Side-chain recognition between a minibinder and a barstar domain protein

A phenylalanine in a loop of the target meets three side chains from two helices of the binder. The target is a barstar (barnase inhibitor) domain-containing protein from Betaproteobacteria, and the binder is a minibinder of 91 residues. Every structure and every effect on binding described here comes from computation, not measurement.

Target sequence: MRTESPMKNAIHSFKTESTLTLDLKGVRSKKALMEALGTSLKLPKHYGQNWDAFADCVMDADWAKAAGYTVLVLDSAAAQKRFGEDWDTLTDILEEACDWWGERDKAFHVVMA

Starting binder sequence: GIIRIPIISGKKRIELEINSSPEASAESLQRALSELAEKLGLPEFARALEGKSPEDLKEAVDRAFEEGLLSESEANFFMAILDLVEKALSQ

The predicted pose of the binder on its target:
């Protein structure tokens, strides 16, 4: 049963983009953080749940199939205080991804709240 | 108070700052978005935001996309920011 019209599809032009939400509220350990990254950013099942694996996945063409990405990182101020150096590593990798995809003509934005 | 939204885009780390007081928030939001657009190399979009009220900003993003001032990814990005700010101002 297809009831959707061409007008609805045109309004959904933003749906070819991917907005990924990484909600860190209640994420209190490095293990939980690694799990949240895999789930929230839809990383493949072979993701090894460490920083090198995370970086490899988010800079991999097989992962980056959408026309572009906006990553929302929620509860960021609390997470920054909670995770310290691991927060710095996360944001460094996200910055690397922004640069990496930008050089490959794919938009990648991170917004923290 | 101040709403702070750290942003990473391209090779830039930017912090959007919005005065959340009822008297200042509308103008502060428009100015913050215009400054962000300028920093991201989108001066025509920045000018399109001049004088817009908060309730008109989402329509301004849609119009900018339709007019080719914003790519689809850029429009989605600005829309996401506006959604976050609306939520923060309602608290």

In the starting design, binder strand 1 forms backbone hydrogen bonds with target Val110 and Met112. Binder helix 4 runs from the loop bearing target Phe14 across the target's sheet, while binder Lys11 and Arg13 form salt bridges with an acidic target helix. Each mutant is made from, and compared with, the current lead, which at first is this design.

1. Phe77Arg replaces a ring on binder helix 4 that rests against target His109 and Val111. The mutant is predicted to bind far less tightly than the current lead. It has no reliably modelled placement, so its contacts cannot be described. The likely difficulty is the cost of taking a charged group out of water and setting it against a valine.

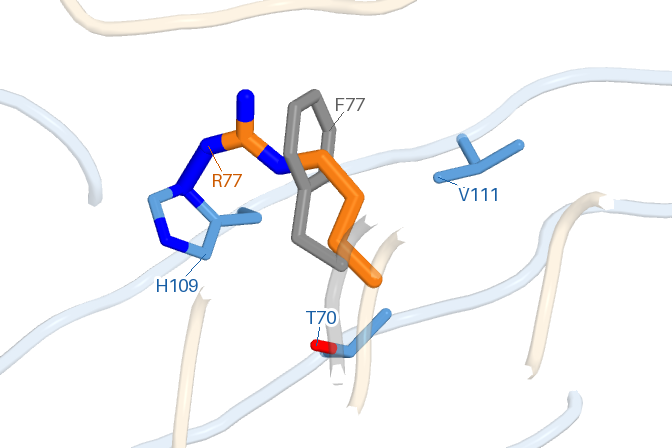
Binder edit Phe77Arg, with the old side chain gray, the new one orange, and target Thr70, His109 and Val111 blue. Throughout, dashed lines are the polar contacts of just the one model drawn; the text follows the consensus of the predictions, so the two can differ.

2. Leu84Arg alters a helix 4 residue that covers target Val111 and Ala113. The computed verdict is strongly detrimental. Arginine reaches target Leu72 and keeps Ala113 but leaves Val111, and binder Ser73 loses its hydrogen bond to target Glu17. A charge probably suits this nonpolar patch poorly and may shift the whole helix.

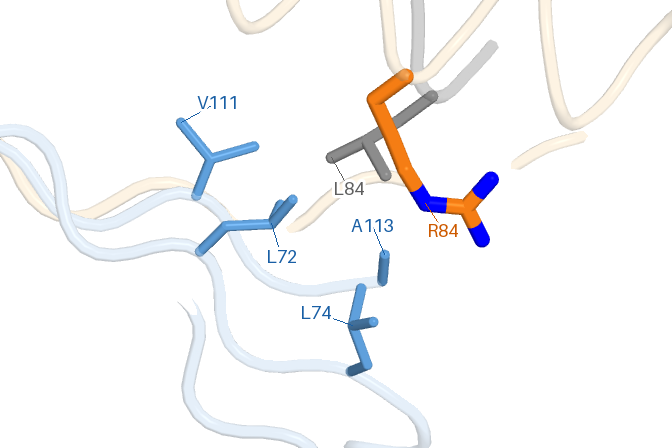
Binder edit Leu84Arg with target Leu72, Leu74, Val111 and Ala113.

3. Ile81Asn puts an amide in place of a helix 4 side chain that touches target Val111. The predicted effect on binding is strongly negative. Asparagine still meets the valine, although binder Asn76 loses its hydrogen bond to target Thr19. Contact alone seems insufficient, since a valine side chain offers an amide nothing to replace its hydrogen bonds with water.

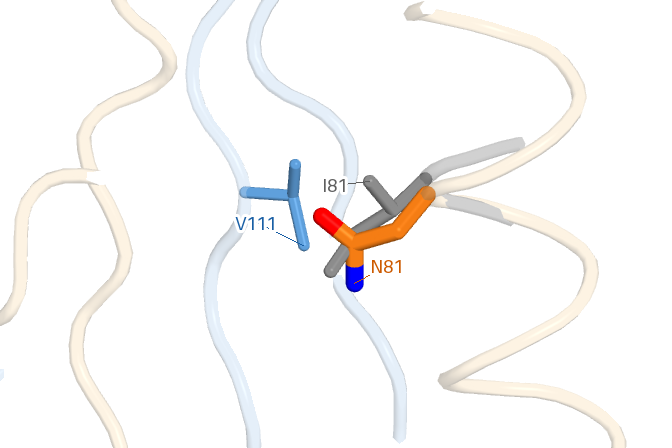
Binder edit Ile81Asn with target Val111.

4. Glu72Asp shortens a helix 4 acid that lies against target Phe14, hydrogen bonds to Thr16 and sits beside the like-charged Glu17. The mutant is expected to bind about as well as the current lead and is not kept. Aspartate retains target Phe14 and trades the other contacts for Lys15, including a hydrogen bond to its backbone. Any relief of repulsion may be offset by the loss of the bond between binder Ser73 and target Glu17.

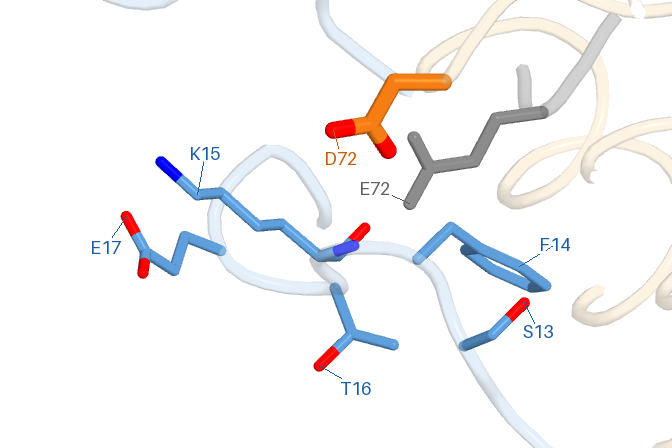
Binder edit Glu72Asp with target Phe14, Lys15, Thr16 and Glu17.

5. Ile7Arg changes a residue of binder strand 1 that only grazes target Val110 and Val111. The prediction is that this edit is severely detrimental. No dependable binding geometry emerges, and the sparse original contacts do not explain so large an effect. A long, charged side chain may disturb the strand pairing or the binder's own fold.

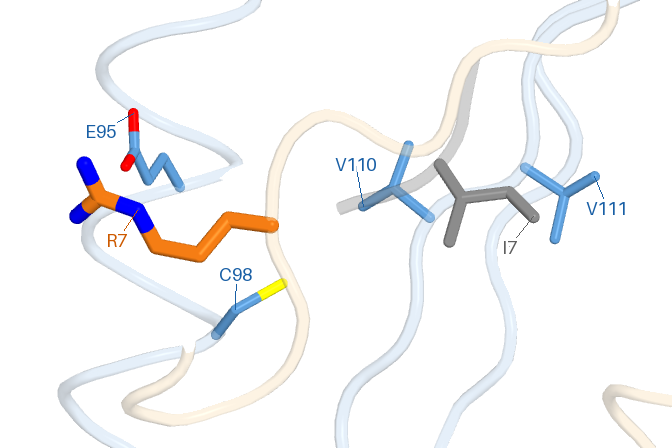
Binder edit Ile7Arg, laid onto the earlier design's pose, with target Glu95, Cys98, Val110 and Val111.

6. Ile5Leu moves the branch point of a strand 1 side chain that is only marginally in contact with target Val111 and Met112. The modelled effect on binding is positive, and the mutant becomes the current lead. Leucine settles against target Val111 and Ala113, and binder Asp62 gains a contact with target His12. Branching farther from the backbone apparently brings the same nonpolar bulk within reach of the target strand.

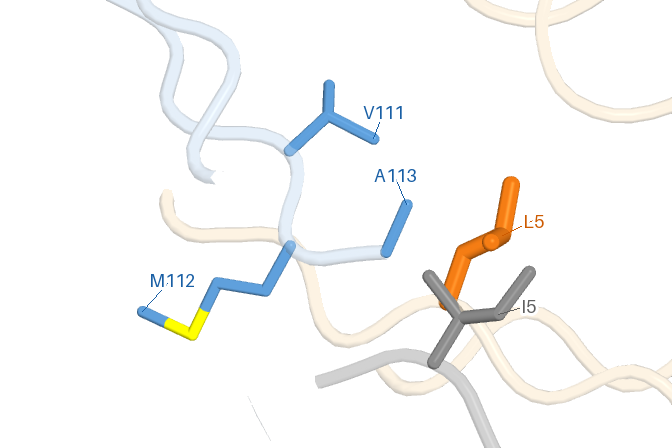
Binder edit Ile5Leu with target Val111, Met112 and Ala113.

7. Glu59Leu removes a charge from binder helix 3, at a position with no lasting target contact. By prediction, the mutant should bind much as the current lead does, and it is set aside. Leucine finds no steady partner either, and the contact of binder Asp62 with target His12 lapses. Added hydrophobicity presumably earns little without a surface to cover.

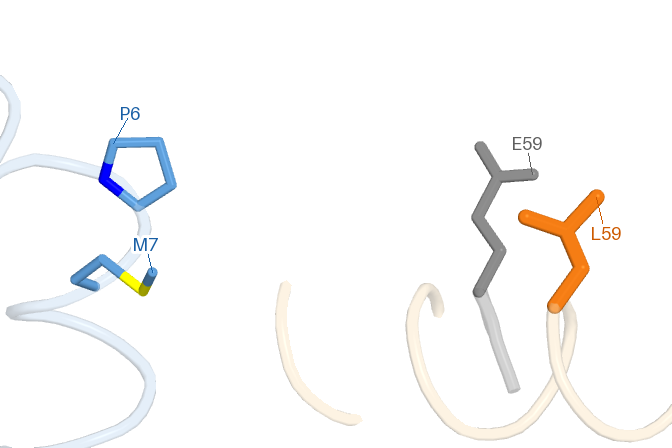
Binder edit Glu59Leu with target Pro6 and Met7.

8. Arg13Val replaces the residue on binder strand 2 that forms salt bridges with target Asp92 and Glu95. The computed verdict is inconsequential, and the current lead stands. Valine only brushes target Glu95, both bridges disappear, and binder Ile8 and Asp62 lose contact with target Met112 and His12, respectively. These ion pairs may be worth little more than the hydration given up to form them.

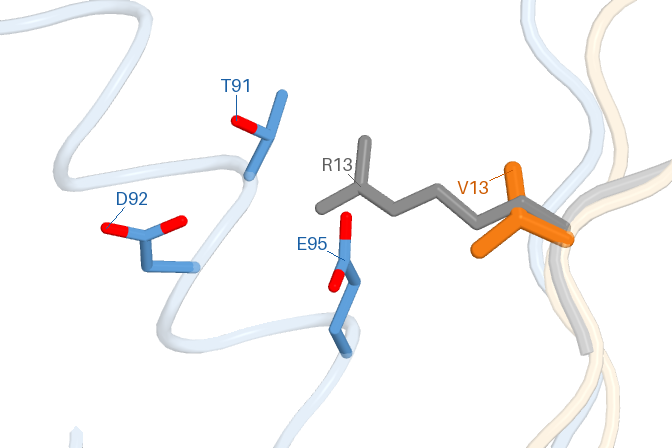
Binder edit Arg13Val with target Thr91, Asp92 and Glu95.

9. Glu66Gln neutralizes a helix 3 residue that leans on target His12 and hydrogen bonds to it. The predicted effect on binding is neutral, and the edit is not carried forward. Glutamine bonds instead to target Ser13, which binder Asp62 and Phe65 also engage, while binder contacts with target His12, Thr19 and Asp92 are lost. The loop seems to accept alternative polar arrangements of similar value.

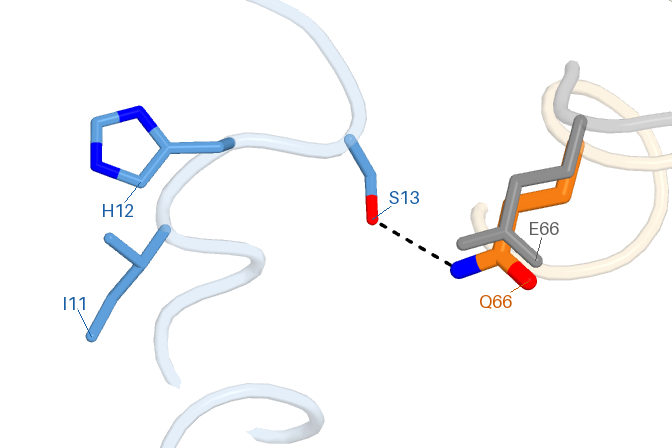
Binder edit Glu66Gln with target Ile11, His12 and Ser13.

10. Phe77Tyr adds a hydroxyl to the binder ring that lies on target His109 and Val111. The mutant is expected to bind much less tightly than the current lead. Tyrosine keeps both contacts and binder Arg13 gains hydrogen bonds to target Thr91, but binder Leu5 parts from target Val111, as does binder Asp62 from target His12. The hydroxyl probably lacks either room or a polar partner and unsettles the neighboring packing.

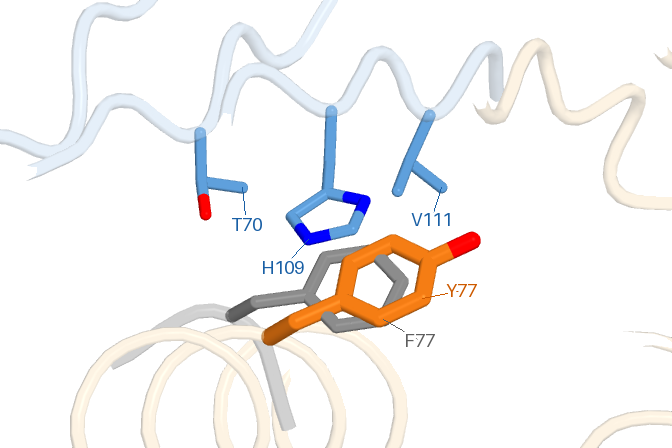
Binder edit Phe77Tyr with target Thr70, His109 and Val111.

11. Ile8Phe enlarges a strand 1 side chain lodged between the target's helix, at Glu95 and Cys98, and its strand, at Val110 and Met112. The edit is computed to be beneficial and joins Ile5Leu in the current lead. Phenylalanine preserves those contacts and the backbone hydrogen bond to target Val110 while extending to Thr91. Binder Gly10 gains a backbone bond to target Asp99, although contacts with target Asp92 and His12 lapse. The ring likely fills the groove more completely.

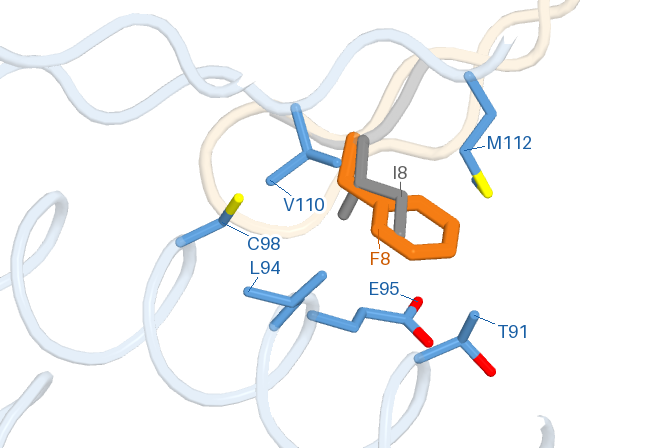
Binder edit Ile8Phe with target Thr91, Leu94, Glu95, Cys98, Val110 and Met112.

12. Ile81Leu exchanges one isomer for another where binder helix 4 meets target Val111. The predicted effect on binding is positive, and this mutant is now the current lead. Leucine touches the same valine, and binder Ala80 loses its contact with target Leu72, so the contacts do not explain the gain. Leucine may fit more comfortably while staying nonpolar, and it generally favors a helix more than isoleucine does.

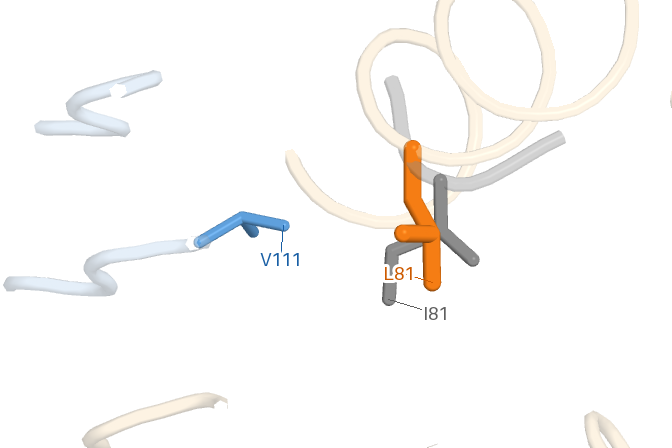
Binder edit Ile81Leu with target Val111.

13. Ala80Leu adds bulk at a helix 4 position that scarcely reaches target Thr19 and Thr70. The mutant is predicted to bind far more weakly than the current lead. Leucine presses on target Thr70 and Leu72, and its neighbors in the helix gain contacts with target Ser18, Gly68 and Leu72. However, binder Leu5 leaves target Val111, and binder Glu72 loses its hydrogen bond to target Thr16. The larger side chain plausibly wedges the helix out of position.

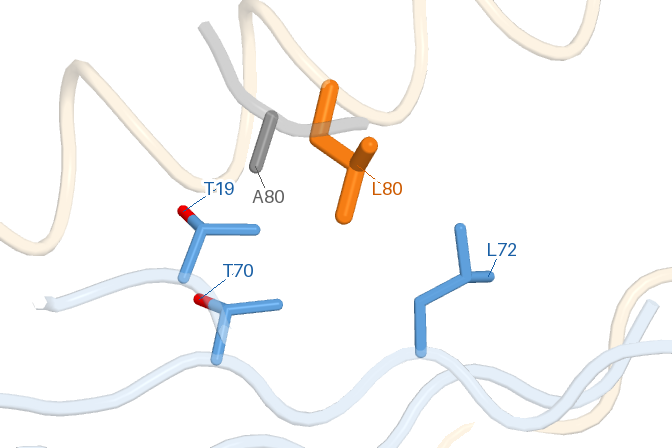
Binder edit Ala80Leu with target Thr19, Thr70 and Leu72.

14. Asn76Tyr replaces a helix 4 amide that sits against target Phe14 and Glu17 and hydrogen bonds to Thr19. The modelled verdict is detrimental. Of these target residues, tyrosine retains only Glu17. Its ring is probably too long and rigid to present a polar group where the compact amide does.

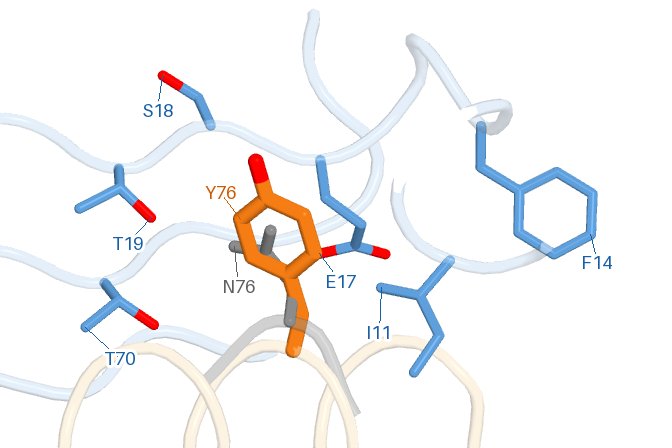
Binder edit Asn76Tyr with target Phe14, Glu17, Thr19 and their neighbors.

15. Leu5Phe places a ring at the strand 1 position that contacts target Val111 and Ala113. The computed effect on binding is neutral, so leucine stays. Phenylalanine touches the same two residues, which suggests that extra bulk adds little once this small patch is reached.

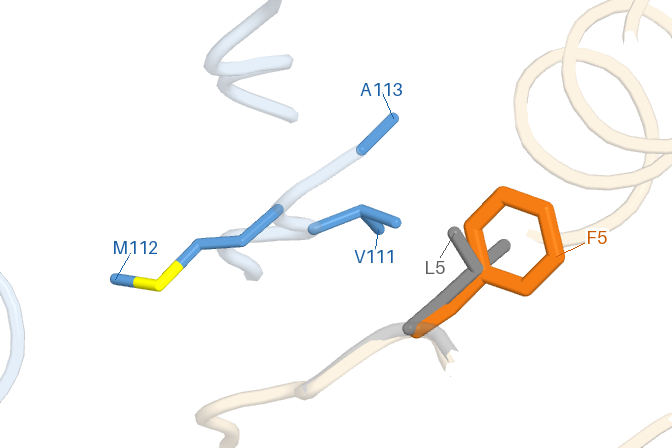
Binder edit Leu5Phe with target Val111, Met112 and Ala113.

16. Glu66Thr shortens the helix 3 side chain that rests on target His12. The mutant is expected to bind about as tightly as the current lead, which is retained. Threonine hardly reaches the histidine, and the other contacts are unchanged. Neither length nor charge appears to matter much at this position.

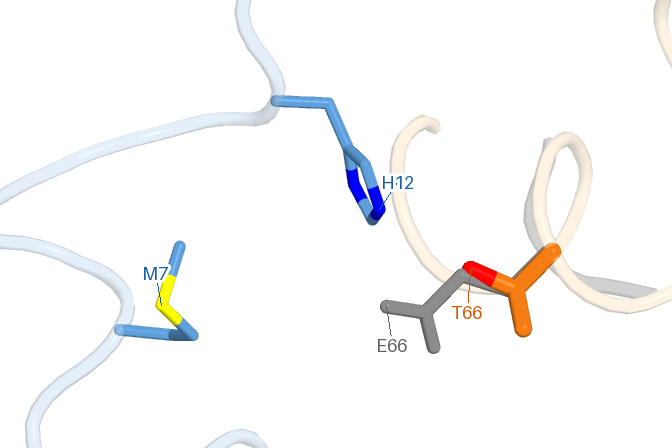
Binder edit Glu66Thr with target Met7 and His12.

17. Phe77Ile substitutes a branched aliphatic side chain for the binder ring over target His109 and Val111. The predicted verdict is strongly detrimental. Isoleucine keeps target His109, but both it and binder Leu5 fall short of target Val111, and contacts around target Phe14 and Glu17 rearrange. Taken with the arginine and tyrosine mutants, this suggests that the site needs both the shape of phenylalanine and its wholly nonpolar surface.

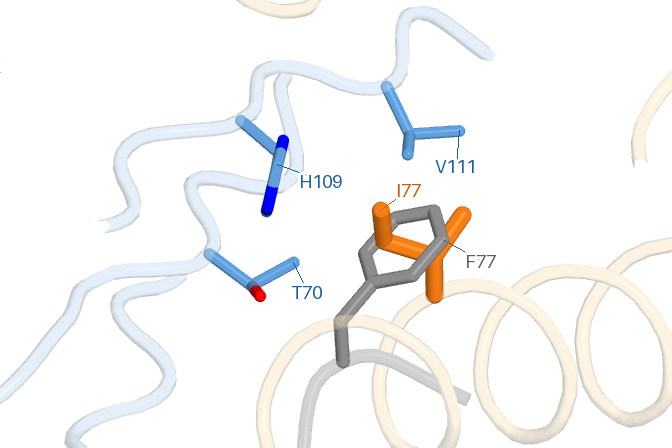
Binder edit Phe77Ile with target Thr70, His109 and Val111.

The best design of the series is mutant 12, Ile5Leu+Ile8Phe+Ile81Leu. It is predicted to bind far better than the starting design, and its interface is modelled with confidence.

Final binder sequence: GIIRLPIFSGKKRIELEINSSPEASAESLQRALSELAEKLGLPEFARALEGKSPEDLKEAVDRAFEEGLLSESEANFFMALLDLVEKALSQ

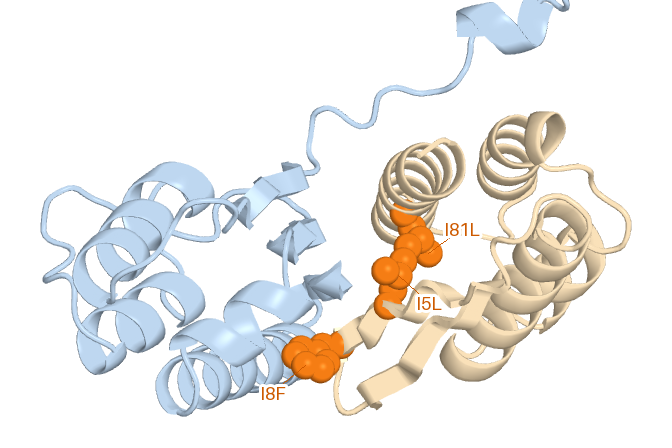
The whole final complex, with the target pale blue, the binder pale orange and the side chains of Ile5Leu+Ile8Phe+Ile81Leu as orange spheres.

The predictions favor a binder that pairs its strand with the backbone of target Val110 and Met112 and covers both faces of that target strand with nonpolar side chains. On one face, binder Phe8 fills the groove beside the target helix. On the other, target Val111 is surrounded by leucine or phenylalanine at binder position 5, isoleucine at 7, phenylalanine at 77, and leucines at 81 and 84. Beside this cluster, the predictions prefer a small residue at binder position 80 and a compact hydrogen-bonding amide at 76.

They disfavor arginine at binder positions 7, 77 and 84, a polar amide at 81, a hydroxylated ring or a smaller aliphatic group at 77, and added bulk at 76 or 80. Binder positions 13, 59, 66 and 72 tolerate the edits tried, even when salt bridges or hydrogen bonds are lost. Predicted binding to this target depends chiefly on close nonpolar fit around the paired strands.